Target: GSKIP domain-containing protein from Pichia

Target sequence: MSEVFCLKEYQFIVDNYTKLKYLEPLITKIELVKSDHSSSHLKVTWIEQVSERVFVDHEGWYVNPSEKYPTFEALAMKRSGGYHVKWGEALTERLNELDQLESD

Starting nanobody sequence, with residues of both chains numbered sequentially: QVQLQESGGGLVQPGGSLRLSCAASGSTFGIDVLGWYRQDPGKGRELVALILSDGMIIYAGSVKGRFTISRDNAKNTVYLEMSSLKPEDTAVYYCNAVKFLRGGGLDAFWGQGTQVTVSS

Here is the predicted structure of the unmutated complex.
């Protein structure tokens, strides 16, 4: 797993939660932390106002390397109860927006 | 393209039960979310329950404890077991599949809907 691949995955997640309006309320703050000499990571502040370092590798996403998840969303739902609750509402709002655009 | 076919709707008395089924076919590889929505005339679709590819489940508050979503991966089928039905549960119920795309987009697929009517 190359560092370039990991940085692309991190940047993709940052872009989603900073540029897509329906996802922005799910996470308080998210930053890519680049490092020259150690693993880069995401610094994620959940809506509970708790910050964690989030990593990705070929096995998945994790805070604790003994518990890896196949997607960032799966990790986020386990780490933040508020994310879990709001995620369904955000998806529903997005689906209804798309349906409204097609009908108009 | 994903095709969804609902079944199991009908007329039932308050307090009754129904089981909805949704068979998925076509390009079903890579579906990220399967779920059930319901719709009253003139309104947007209301979330009922979702099941994610990793098995995580989300329920709307109004149905939690009364409805159960499950899936059978071998049959590419998702179920909604509804119990303690109330007149307020009357709606057309739609099966939904979502594939997330890079760049934040998504593809959504809907069934044709199945009517559930709860009435004395």
């Amino acid at each position: 797993m190359s560092e370039v691949f990991c940085l692309k995955e991190y940047q993709f997640i940052v872009d989603n939660y900073t540029k897509l309006k329906y996802l922005e309320p799910l996470i308080t703050k998210i930053e890519l932390v680049k490092s020259d000499h150690s693993s880069s990571h995401l610094k994620v502040t959940w809506i509970e106002q708790v910050s964690e370092r989030v990593f990705v590798d070929h096995e998945g996403w994790y805070v604790n390397p003994s518990e890896k998840y196949p997607t960032f969303e799966a990790l986020a739902m386990k780490r933040s109860g508020g994310y879990h609750v709001k995620w369904g509402e955000a998806l529903t709002e997005r689906l209804n927006e798309l349906d409204q655009l097609e009908s108009d | 393209q994903v095709q969804l076919q609902e079944s199991g709707g009908g007329l039932v008395q308050p307090g009754g039960s129904l089981r909805l089924s949704c068979a998925a076919s076509g390009s079903t590889f890579g579906i990220d979310v399967l779920g059930w929505y319901r719709q009253d005339p003139g309104k947007g679709r209301e979330l009922v329950a979702l099941i994610l590819s990793d098995g995580m489940i989300i329920y709307a508050g109004s149905v939690k404890g009364r409805f159960t979503i499950s899936r059978d991966n071998a049959k590419n089928t998702v179920y909604l077991e509804m119990s303690s039905l109330k007149p307020e549960d009357t709606a057309v119920y739609y099966c939904n599949a979502v594939k997330f795309l890079r760049g934040g987009g998504l593809d959504a697929f809907w069934g044709q809907g199945t009517q559930v009517t709860v009435s004395s």

Every structure described here was a computed model, and whether a mutation strengthened, weakened or preserved binding was likewise judged by computation, not by measurement.

### Step 1: Met56→Pro

The first reference was the starting nanobody. Its Met56, in the second complementarity-determining loop (CDR2), lay against Ala74 and Met77 on a helix of the target. The mutation replaced this long, flexible side chain with the compact ring of proline. Set against the reference, Met56→Pro was predicted to outperform it, and it was carried forward. In the model, Pro56 rested on the same two target residues, so the contacts themselves did not account for the gain. A possible reason is that proline's rigidity left the loop with less freedom to lose on binding, while its nonpolar ring still suited Ala74 and Met77.

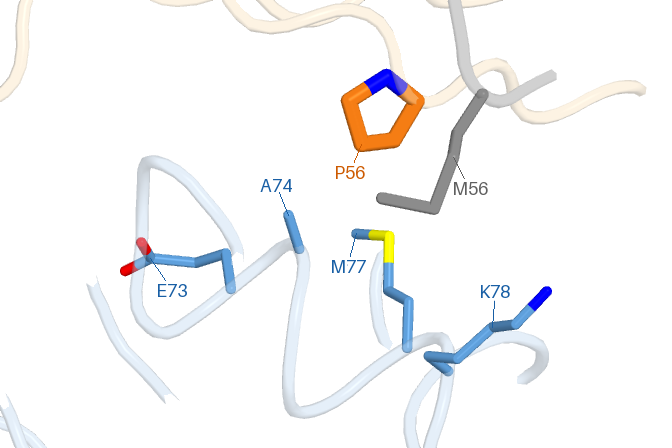
Close-up of Met56→Pro near target residues Ala74 and Met77, with the old side chain in gray, the new one in orange and the target's residues in blue. Throughout, dashed lines are the polar contacts of just the one model drawn; the text goes by what most predictions agree on, which may be fewer bonds.

### Step 2: Phe100→Tyr/Gly104→Asn/Leu106→Ile

All three mutations fell in CDR3. In the reference, Phe100 was packed against the target's Trp87 and Leu91, Leu106 lay on Leu98, and Gly104, which has no side chain, only skimmed Asn16, Leu20 and Tyr22. Relative to the reference, Phe100→Tyr/Gly104→Asn/Leu106→Ile was predicted to make the nanobody a poorer binder of the target, and the reference stayed as it was. Two positions had gained contacts: Asn104 sat against Leu20 and its backbone hydrogen-bonded to Tyr22, while Ile106 reached both Arg94 and Leu98. Tyr100, however, kept only a slight touch on Trp87. The added hydroxyl may have fitted poorly in this nonpolar spot, although the three changes were not separated.

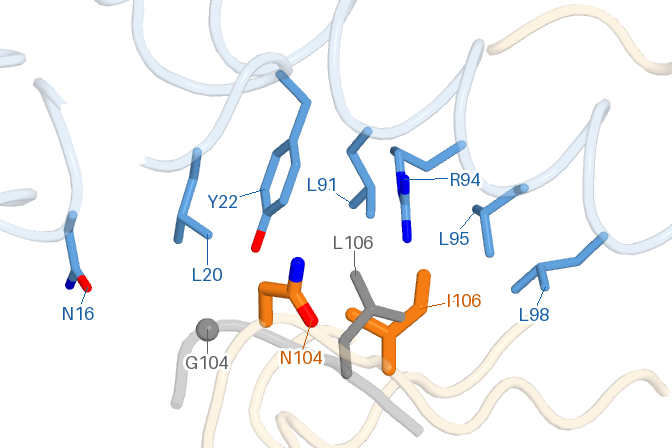
Close-up of Leu106→Ile and Gly104→Asn, with target residues Leu20, Tyr22, Arg94 and Leu98 among those drawn.

### Step 3: Asp54→His/Gly104→Leu

Asp54, in CDR2, lay against Pro70 and Thr71 in a loop of the target and hydrogen-bonded to Thr71. Gly104, in CDR3, still made only passing contact with Asn16, Leu20 and Tyr22. With Asp54→His/Gly104→Leu in place, binding to the target was predicted to be better, and both mutations entered the reference. His54 kept its place against Pro70 and Thr71 but lost the hydrogen bond. Leu104 made the larger change, settling among Phe12, Asp15, Asn16, Lys19 and Leu20. The likely reason is that a nonpolar side chain filled space beside Phe12 and Leu20 that glycine had left empty, though the share due to His54 remained unknown.

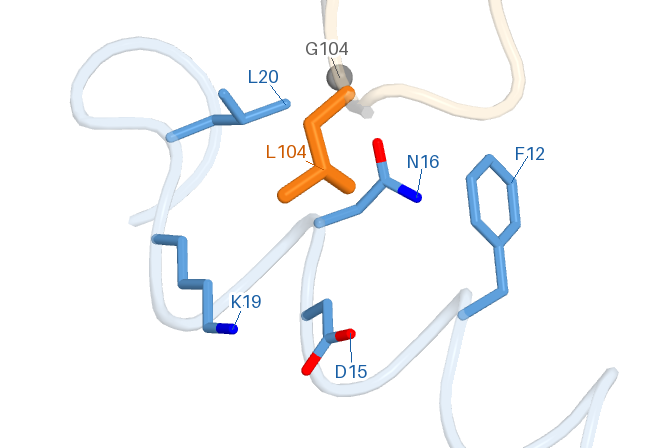
Close-up of Gly104→Leu among target residues Phe12, Asp15, Asn16, Lys19 and Leu20.

### Step 4: Ile57→Glu/Ile58→Leu/Gly103→Ser

Ile57 and Ile58 were neighbors in CDR2. The backbone of Ile57 hydrogen-bonded to the target's His84, and the side chain of Ile58 lay against Met77, His84, Trp87 and Gly88. Gly103, in CDR3, had no lasting contact with the target. The sequence containing Ile57→Glu/Ile58→Leu/Gly103→Ser was predicted to bind the target more tightly, and all three mutations were carried forward. The contacts did not explain this. Glu57 lost the hydrogen bond to His84, Leu58 kept Met77, His84 and Trp87 but not Gly88, and Ser103 remained clear of the target. Elsewhere, Val33 in CDR1 lost its packing on Leu91. Leucine at position 58 did at least preserve a nonpolar surface for Met77 and Trp87, but the gain could not be assigned to any one mutation.

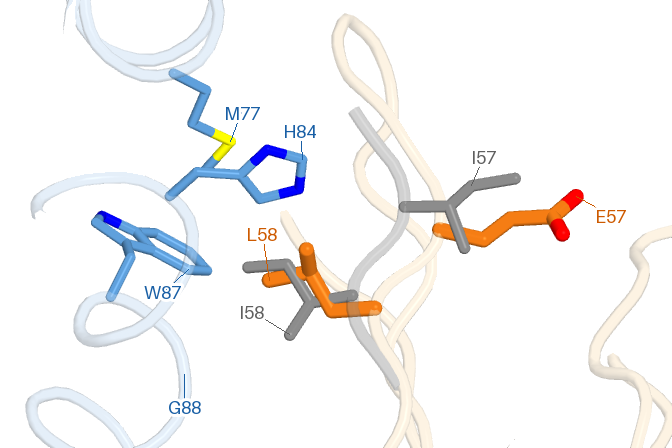
Close-up of Ile58→Leu and Ile57→Glu near target residues Met77, His84, Trp87 and Gly88.

### Step 5: Phe29→Asp

Phe29, in CDR1, had no lasting contact with the target. The mutation exchanged a large aromatic side chain for a small, negatively charged one. As a variant of the reference, Phe29→Asp was predicted to be about as effective a binder of the target, and the reference was kept. Asp29 also stood clear of the target. Even so marked a change in chemistry probably mattered little because it took place away from the interface.

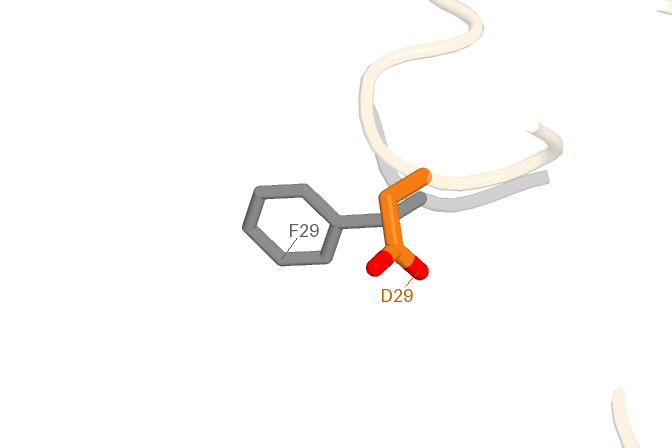
Close-up of Phe29→Asp, with no target residue near enough to be drawn.

### Step 6: Phe29→Asp/Leu34→Met

Here the same mutation at Phe29 was joined by one at Leu34, also in CDR1. Neither original residue held any lasting contact with the target. Phe29→Asp/Leu34→Met was predicted to perform about as well as the reference, which therefore did not change. Asp29 and Met34 both remained out of contact. Because Phe29→Asp alone had given the same verdict, Leu34→Met appeared to add little in either direction, as might be expected when one nonpolar side chain replaces another away from the target.

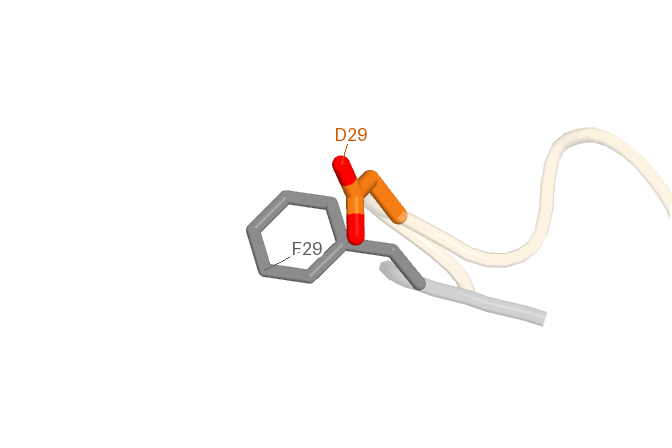
Close-up of Phe29→Asp from the double mutant, with no target residue near enough to be drawn.

### Step 7: Gly30→Ser/Leu52→Phe

Gly30, in CDR1, did not contact the target steadily, whereas Leu52, in CDR2, lay against Trp87. Relative to the reference, Gly30→Ser/Leu52→Phe was predicted to make the nanobody a far poorer binder of the target, and neither mutation was kept. The new contacts alone would not have suggested so large a loss, since Phe52 touched Met77 as well as Trp87. Ser30 still made no steady contact, but His54 lost its packing on Thr71. One possibility is that the bulkier phenylalanine crowded CDR2 and disturbed its neighbors. The part played by Gly30→Ser was not isolated.

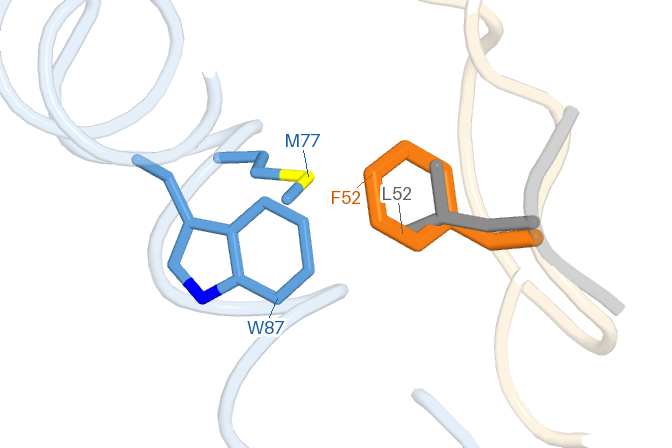
Close-up of Leu52→Phe near target residues Met77 and Trp87.

### Step 8: Leu104→Glu

This single mutation returned to position 104 in CDR3, where the reference's leucine was packed against Phe12, Asp15, Asn16 and Leu20 of the target. Glutamate put a negative charge in its place. With Leu104→Glu made, binding to the target was predicted to be far poorer, and Leu104 was retained. Glu104 only grazed Lys19 and Leu20, having lost its hold on Phe12, Asp15 and Asn16. A charged side chain was probably a poor substitute for leucine beside Phe12 and Leu20, and the negative charge of nearby Asp15 would have been unfavorable too.

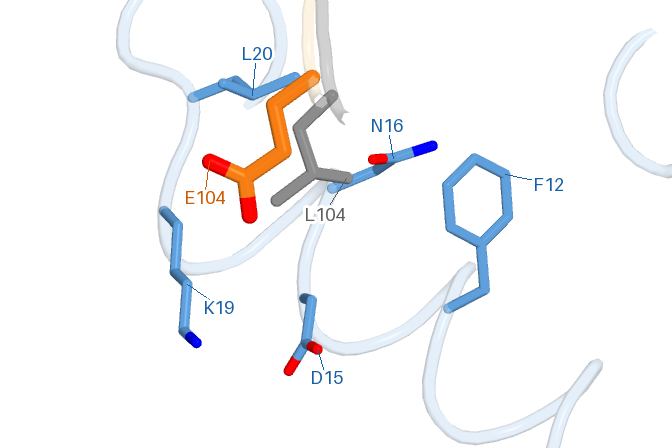
Close-up of Leu104→Glu near target residues Phe12, Asp15, Asn16, Lys19 and Leu20.

### Step 9: Leu34→Met/Ser53→Lys/Ala108→Gly

Leu34 in CDR1 and Ser53 in CDR2 had no steady contact with the target, and Ala108 in CDR3 made only a light one with Leu95. The sequence containing Leu34→Met/Ser53→Lys/Ala108→Gly was predicted to bind the target much more loosely, so the reference stood. Met34 and Lys53 remained out of contact, and Gly108 merely brushed Leu95 and Leu98. The nanobody as a whole had shifted on the target. Val33 and Val98 gained packing on Leu91, and Leu52 on Glu73, but Tyr37 lost Leu95, Leu47 lost Thr92, and the backbone of Arg45 lost its hydrogen bond to Asn96. The loss of these framework contacts may explain the result. Leu34→Met had seemed harmless in step 6, which left Ser53→Lys and Ala108→Gly as the likelier causes, unseparated.

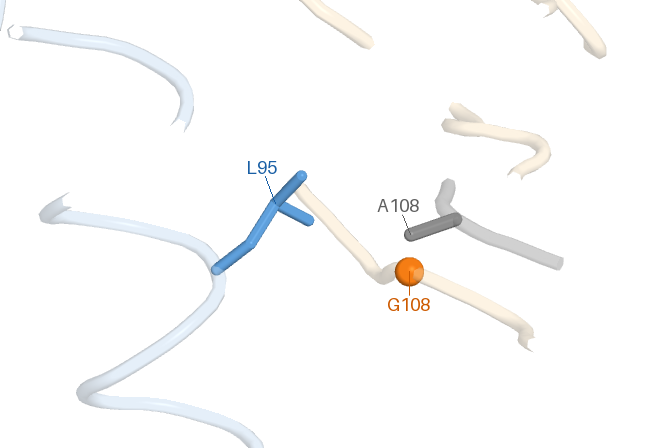
Close-up of Ala108→Gly near target residue Leu95.

### Step 10: Val98→Leu/Leu106→Glu

Both residues belonged to CDR3 and faced the same target helix, Val98 against Leu95 and Leu106 against Leu98. One mutation enlarged a nonpolar side chain, and the other replaced a nonpolar side chain with a charged one. As a variant of the reference, Val98→Leu/Leu106→Glu was predicted to be a far weaker binder of the target, and it was set aside. The modelling gave no trustworthy placement for the variant, so no new contacts could be described. Glutamate's charge was probably ill suited to the nonpolar surface at Leu98, but the contribution of Val98→Leu remained open.

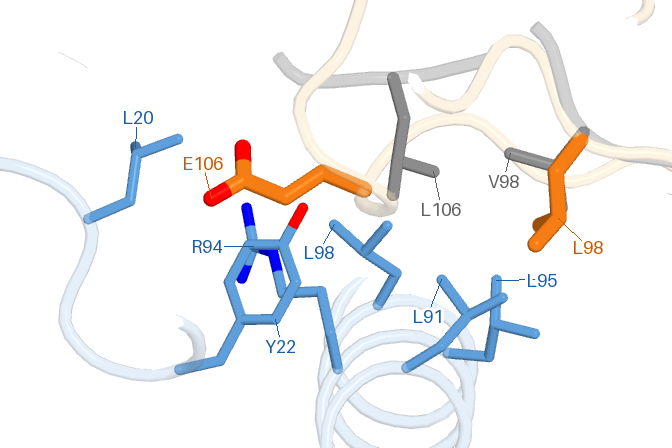
Close-up of Leu106→Glu and Val98→Leu, laid onto the earlier design's pose, with target residues Leu95 and Leu98 among those drawn.

### Step 11: Arg102→Val

Arg102, in CDR3, formed a salt bridge with the target's Glu9 and also lay against Phe12. Valine is shorter and uncharged. Measured against the reference, Arg102→Val was predicted to underperform it, and the arginine was kept. Val102 retained only a faint contact with Phe12. As this was a single mutation, the loss could be traced to the position, and the most likely reason was that valine could not pair with the negative charge of Glu9.

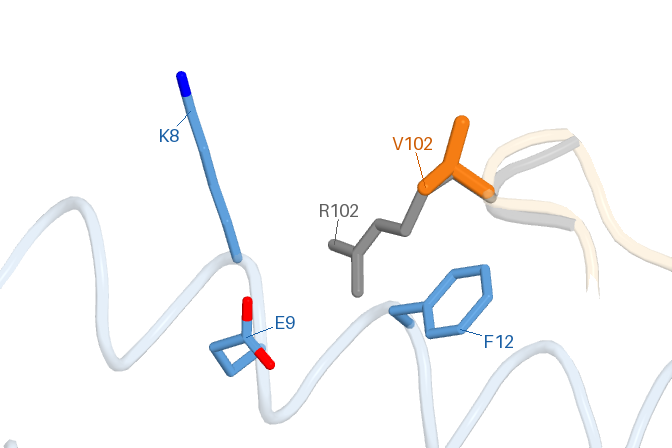
Close-up of Arg102→Val near target residues Glu9 and Phe12.

### Step 12: Leu34→Met/Asp107→Arg

Leu34→Met appeared again, now with a reversal of charge at Asp107 in CDR3. Neither original residue had a steady contact with the target. Relative to the reference, Leu34→Met/Asp107→Arg was predicted to make the nanobody a roughly equivalent binder of the target, and the reference was unchanged. Met34 and Arg107 made no lasting contact either. The charge at position 107 probably lay too far from the target to matter much.

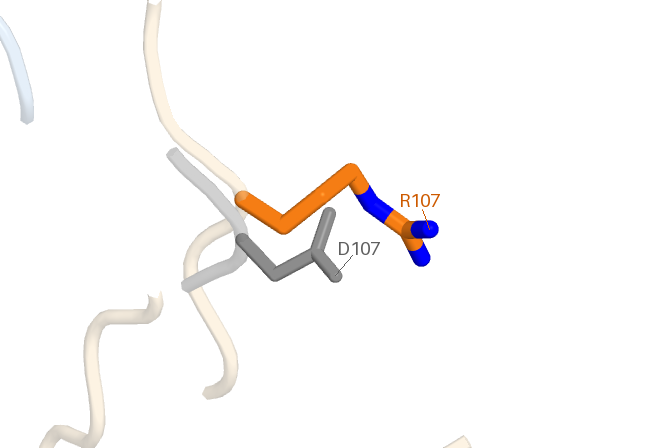
Close-up of Asp107→Arg, with no target residue near enough to be drawn.

### Step 13: Leu34→Met/Gly105→Glu

The partner of Leu34→Met was this time Gly105, a CDR3 residue without steady contact although it stood between Leu104 and Leu106, which both packed on the target. With Leu34→Met/Gly105→Glu made, binding was predicted to be comparable, and neither mutation was carried forward. Met34 and Glu105 stayed clear of the target. A negative charge was evidently tolerated in the model at this position, probably because the side chain did not meet the target's surface.

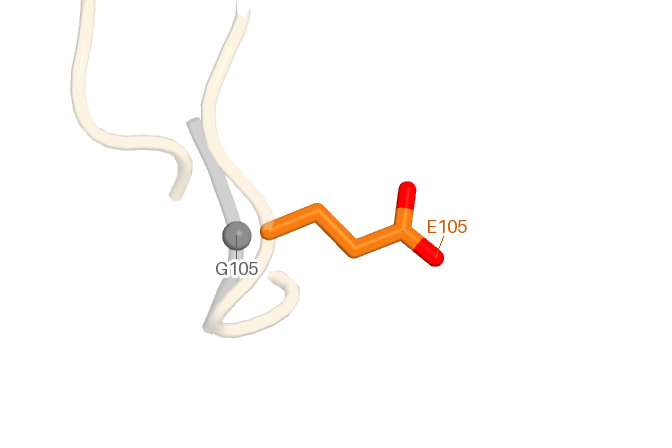
Close-up of Gly105→Glu, with no target residue near enough to be drawn.

### Step 14: Leu50→Tyr/Leu58→Tyr/Leu101→Glu

Leu50 and Leu58, both in CDR2, lay against Trp87, and Leu58 also covered Met77 and His84. Leu101, in CDR3, only skimmed Phe12. The sequence containing Leu50→Tyr/Leu58→Tyr/Leu101→Glu was predicted to bind the target far more loosely, and the reference was retained. Tyr50 in fact gained contacts, packing on Trp87 and Gly88 while its side chain hydrogen-bonded to the backbone of Gly88. Tyr58, by contrast, made only slight contact with His84 and Val85, and Glu101 made none that lasted. Leu47 also lost Thr92, and Leu104 lost Asp15. The larger, more polar tyrosine at position 58 probably replaced leucine poorly beside Met77 and Trp87, though the three effects could not be separated.

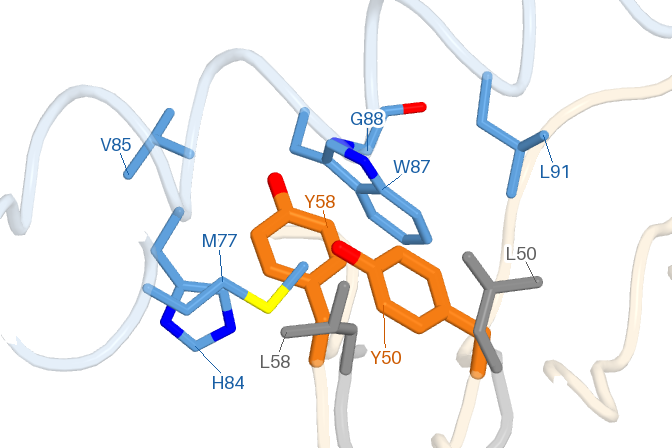
Close-up of Leu50→Tyr and Leu58→Tyr, with target residues Met77, His84, Trp87 and Gly88 among those drawn.

### Step 15: Leu101→Val/Leu104→Val

Two CDR3 leucines were each shortened to valine. Leu101 touched Phe12 only lightly, whereas Leu104 was packed among Phe12, Asp15, Asn16 and Leu20. As a variant of the reference, Leu101→Val/Leu104→Val was predicted to be a much weaker binder of the target, and both leucines were kept. Neither valine held a steady contact with the target. Valine is nonpolar, so polarity was not the difficulty; its smaller size may have been insufficient at position 104.

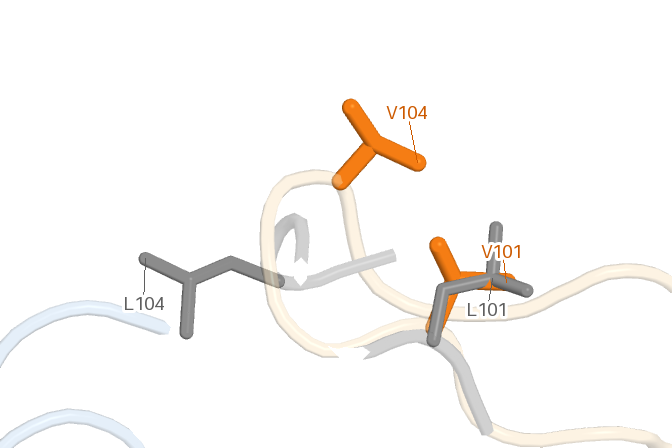
Close-up of Leu104→Val and Leu101→Val, with the old binder laid onto the new pose and no target residue near enough to be drawn.

### Step 16: Phe100→Glu/Ala108→Leu

Phe100 lay against Trp87 and Leu91, and Ala108 lightly touched Leu95. The pair of CDR3 mutations put a charge at the first position and a bulkier nonpolar group at the second. Phe100→Glu/Ala108→Leu was predicted to fall far short of the reference, which was kept. No reliable placement emerged from the modelling, so the new contacts were unknown. Glutamate probably could not replace an aromatic ring between Trp87 and Leu91, but Ala108→Leu may also have contributed.

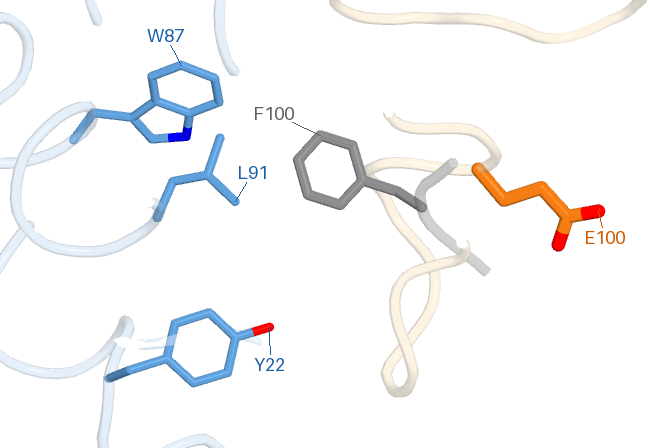
Close-up of Phe100→Glu near target residues Trp87 and Leu91.

### Step 17: Leu101→Val

This step took one mutation of step 15 on its own. Leu101 made only slight contact with Phe12. Relative to the reference, Leu101→Val was predicted to make the nanobody a poorer binder of the target, so Leu101 stayed. Val101 touched Phe12 just as lightly, and Val33 even regained Leu91, so the contacts did not explain the loss. Since the double mutant had been predicted to fare far worse, Leu104→Val appeared to carry a further cost of its own.

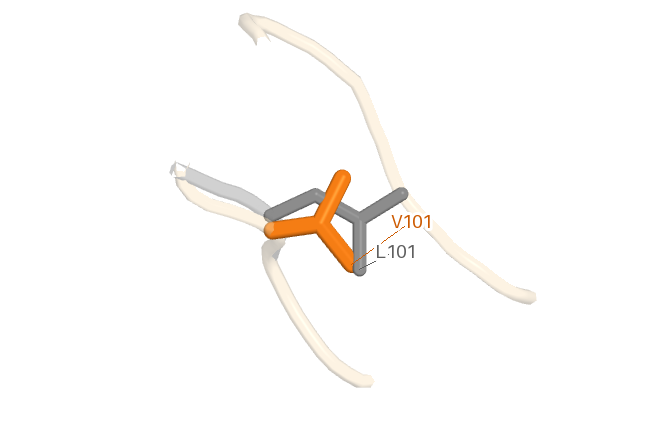
Close-up of Leu101→Val, with no target residue near enough to be drawn.

### What the target favored

The best design overall was the reference established in step 4, which combined Met56→Pro, Asp54→His, Gly104→Leu, Ile57→Glu, Ile58→Leu and Gly103→Ser. It was predicted to bind far better than the starting nanobody.

Final nanobody sequence: QVQLQESGGGLVQPGGSLRLSCAASGSTFGIDVLGWYRQDPGKGRELVALILSHGPELYAGSVKGRFTISRDNAKNTVYLEMSSLKPEDTAVYYCNAVKFLRSLGLDAFWGQGTQVTVSS

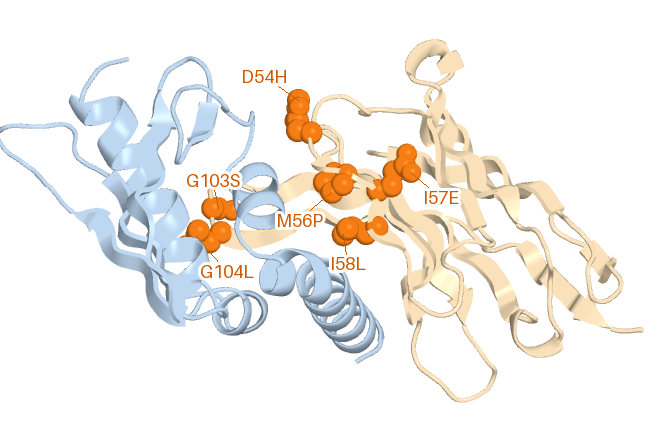
The whole final complex, with the target in pale blue, the binder in pale orange and the side chains that differ from the start as orange spheres.

The predictions favored a binder with a largely nonpolar face and a few well-placed polar contacts. Position 104 gave the clearest lesson. Leucine suited the surface formed by Phe12, Asp15, Asn16 and Leu20, whereas glutamate was predicted to be far worse and valine also appeared costly. Around Trp87, the predictions favored leucine at positions 50, 52 and 58 and phenylalanine at 100. Aromatic replacements in CDR2 and a charge at 100 accompanied large predicted losses, though always alongside other mutations. Proline at 56 was favored on its own evidence.

Along the helix bearing Leu95 and Leu98, the design kept Val98 and Leu106, and a charge at 106 was best avoided, with the caution that it was tried only together with Val98→Leu. Tyr37, Leu47 and Trp110 completed this nonpolar contact, and Arg45 paired with Asp99; none of these four was varied. Arg102 was worth keeping for its salt bridge with Glu9, and Leu101 for reasons the contacts did not show. Positions 29, 34, 105 and 107 tolerated change but offered no predicted gain.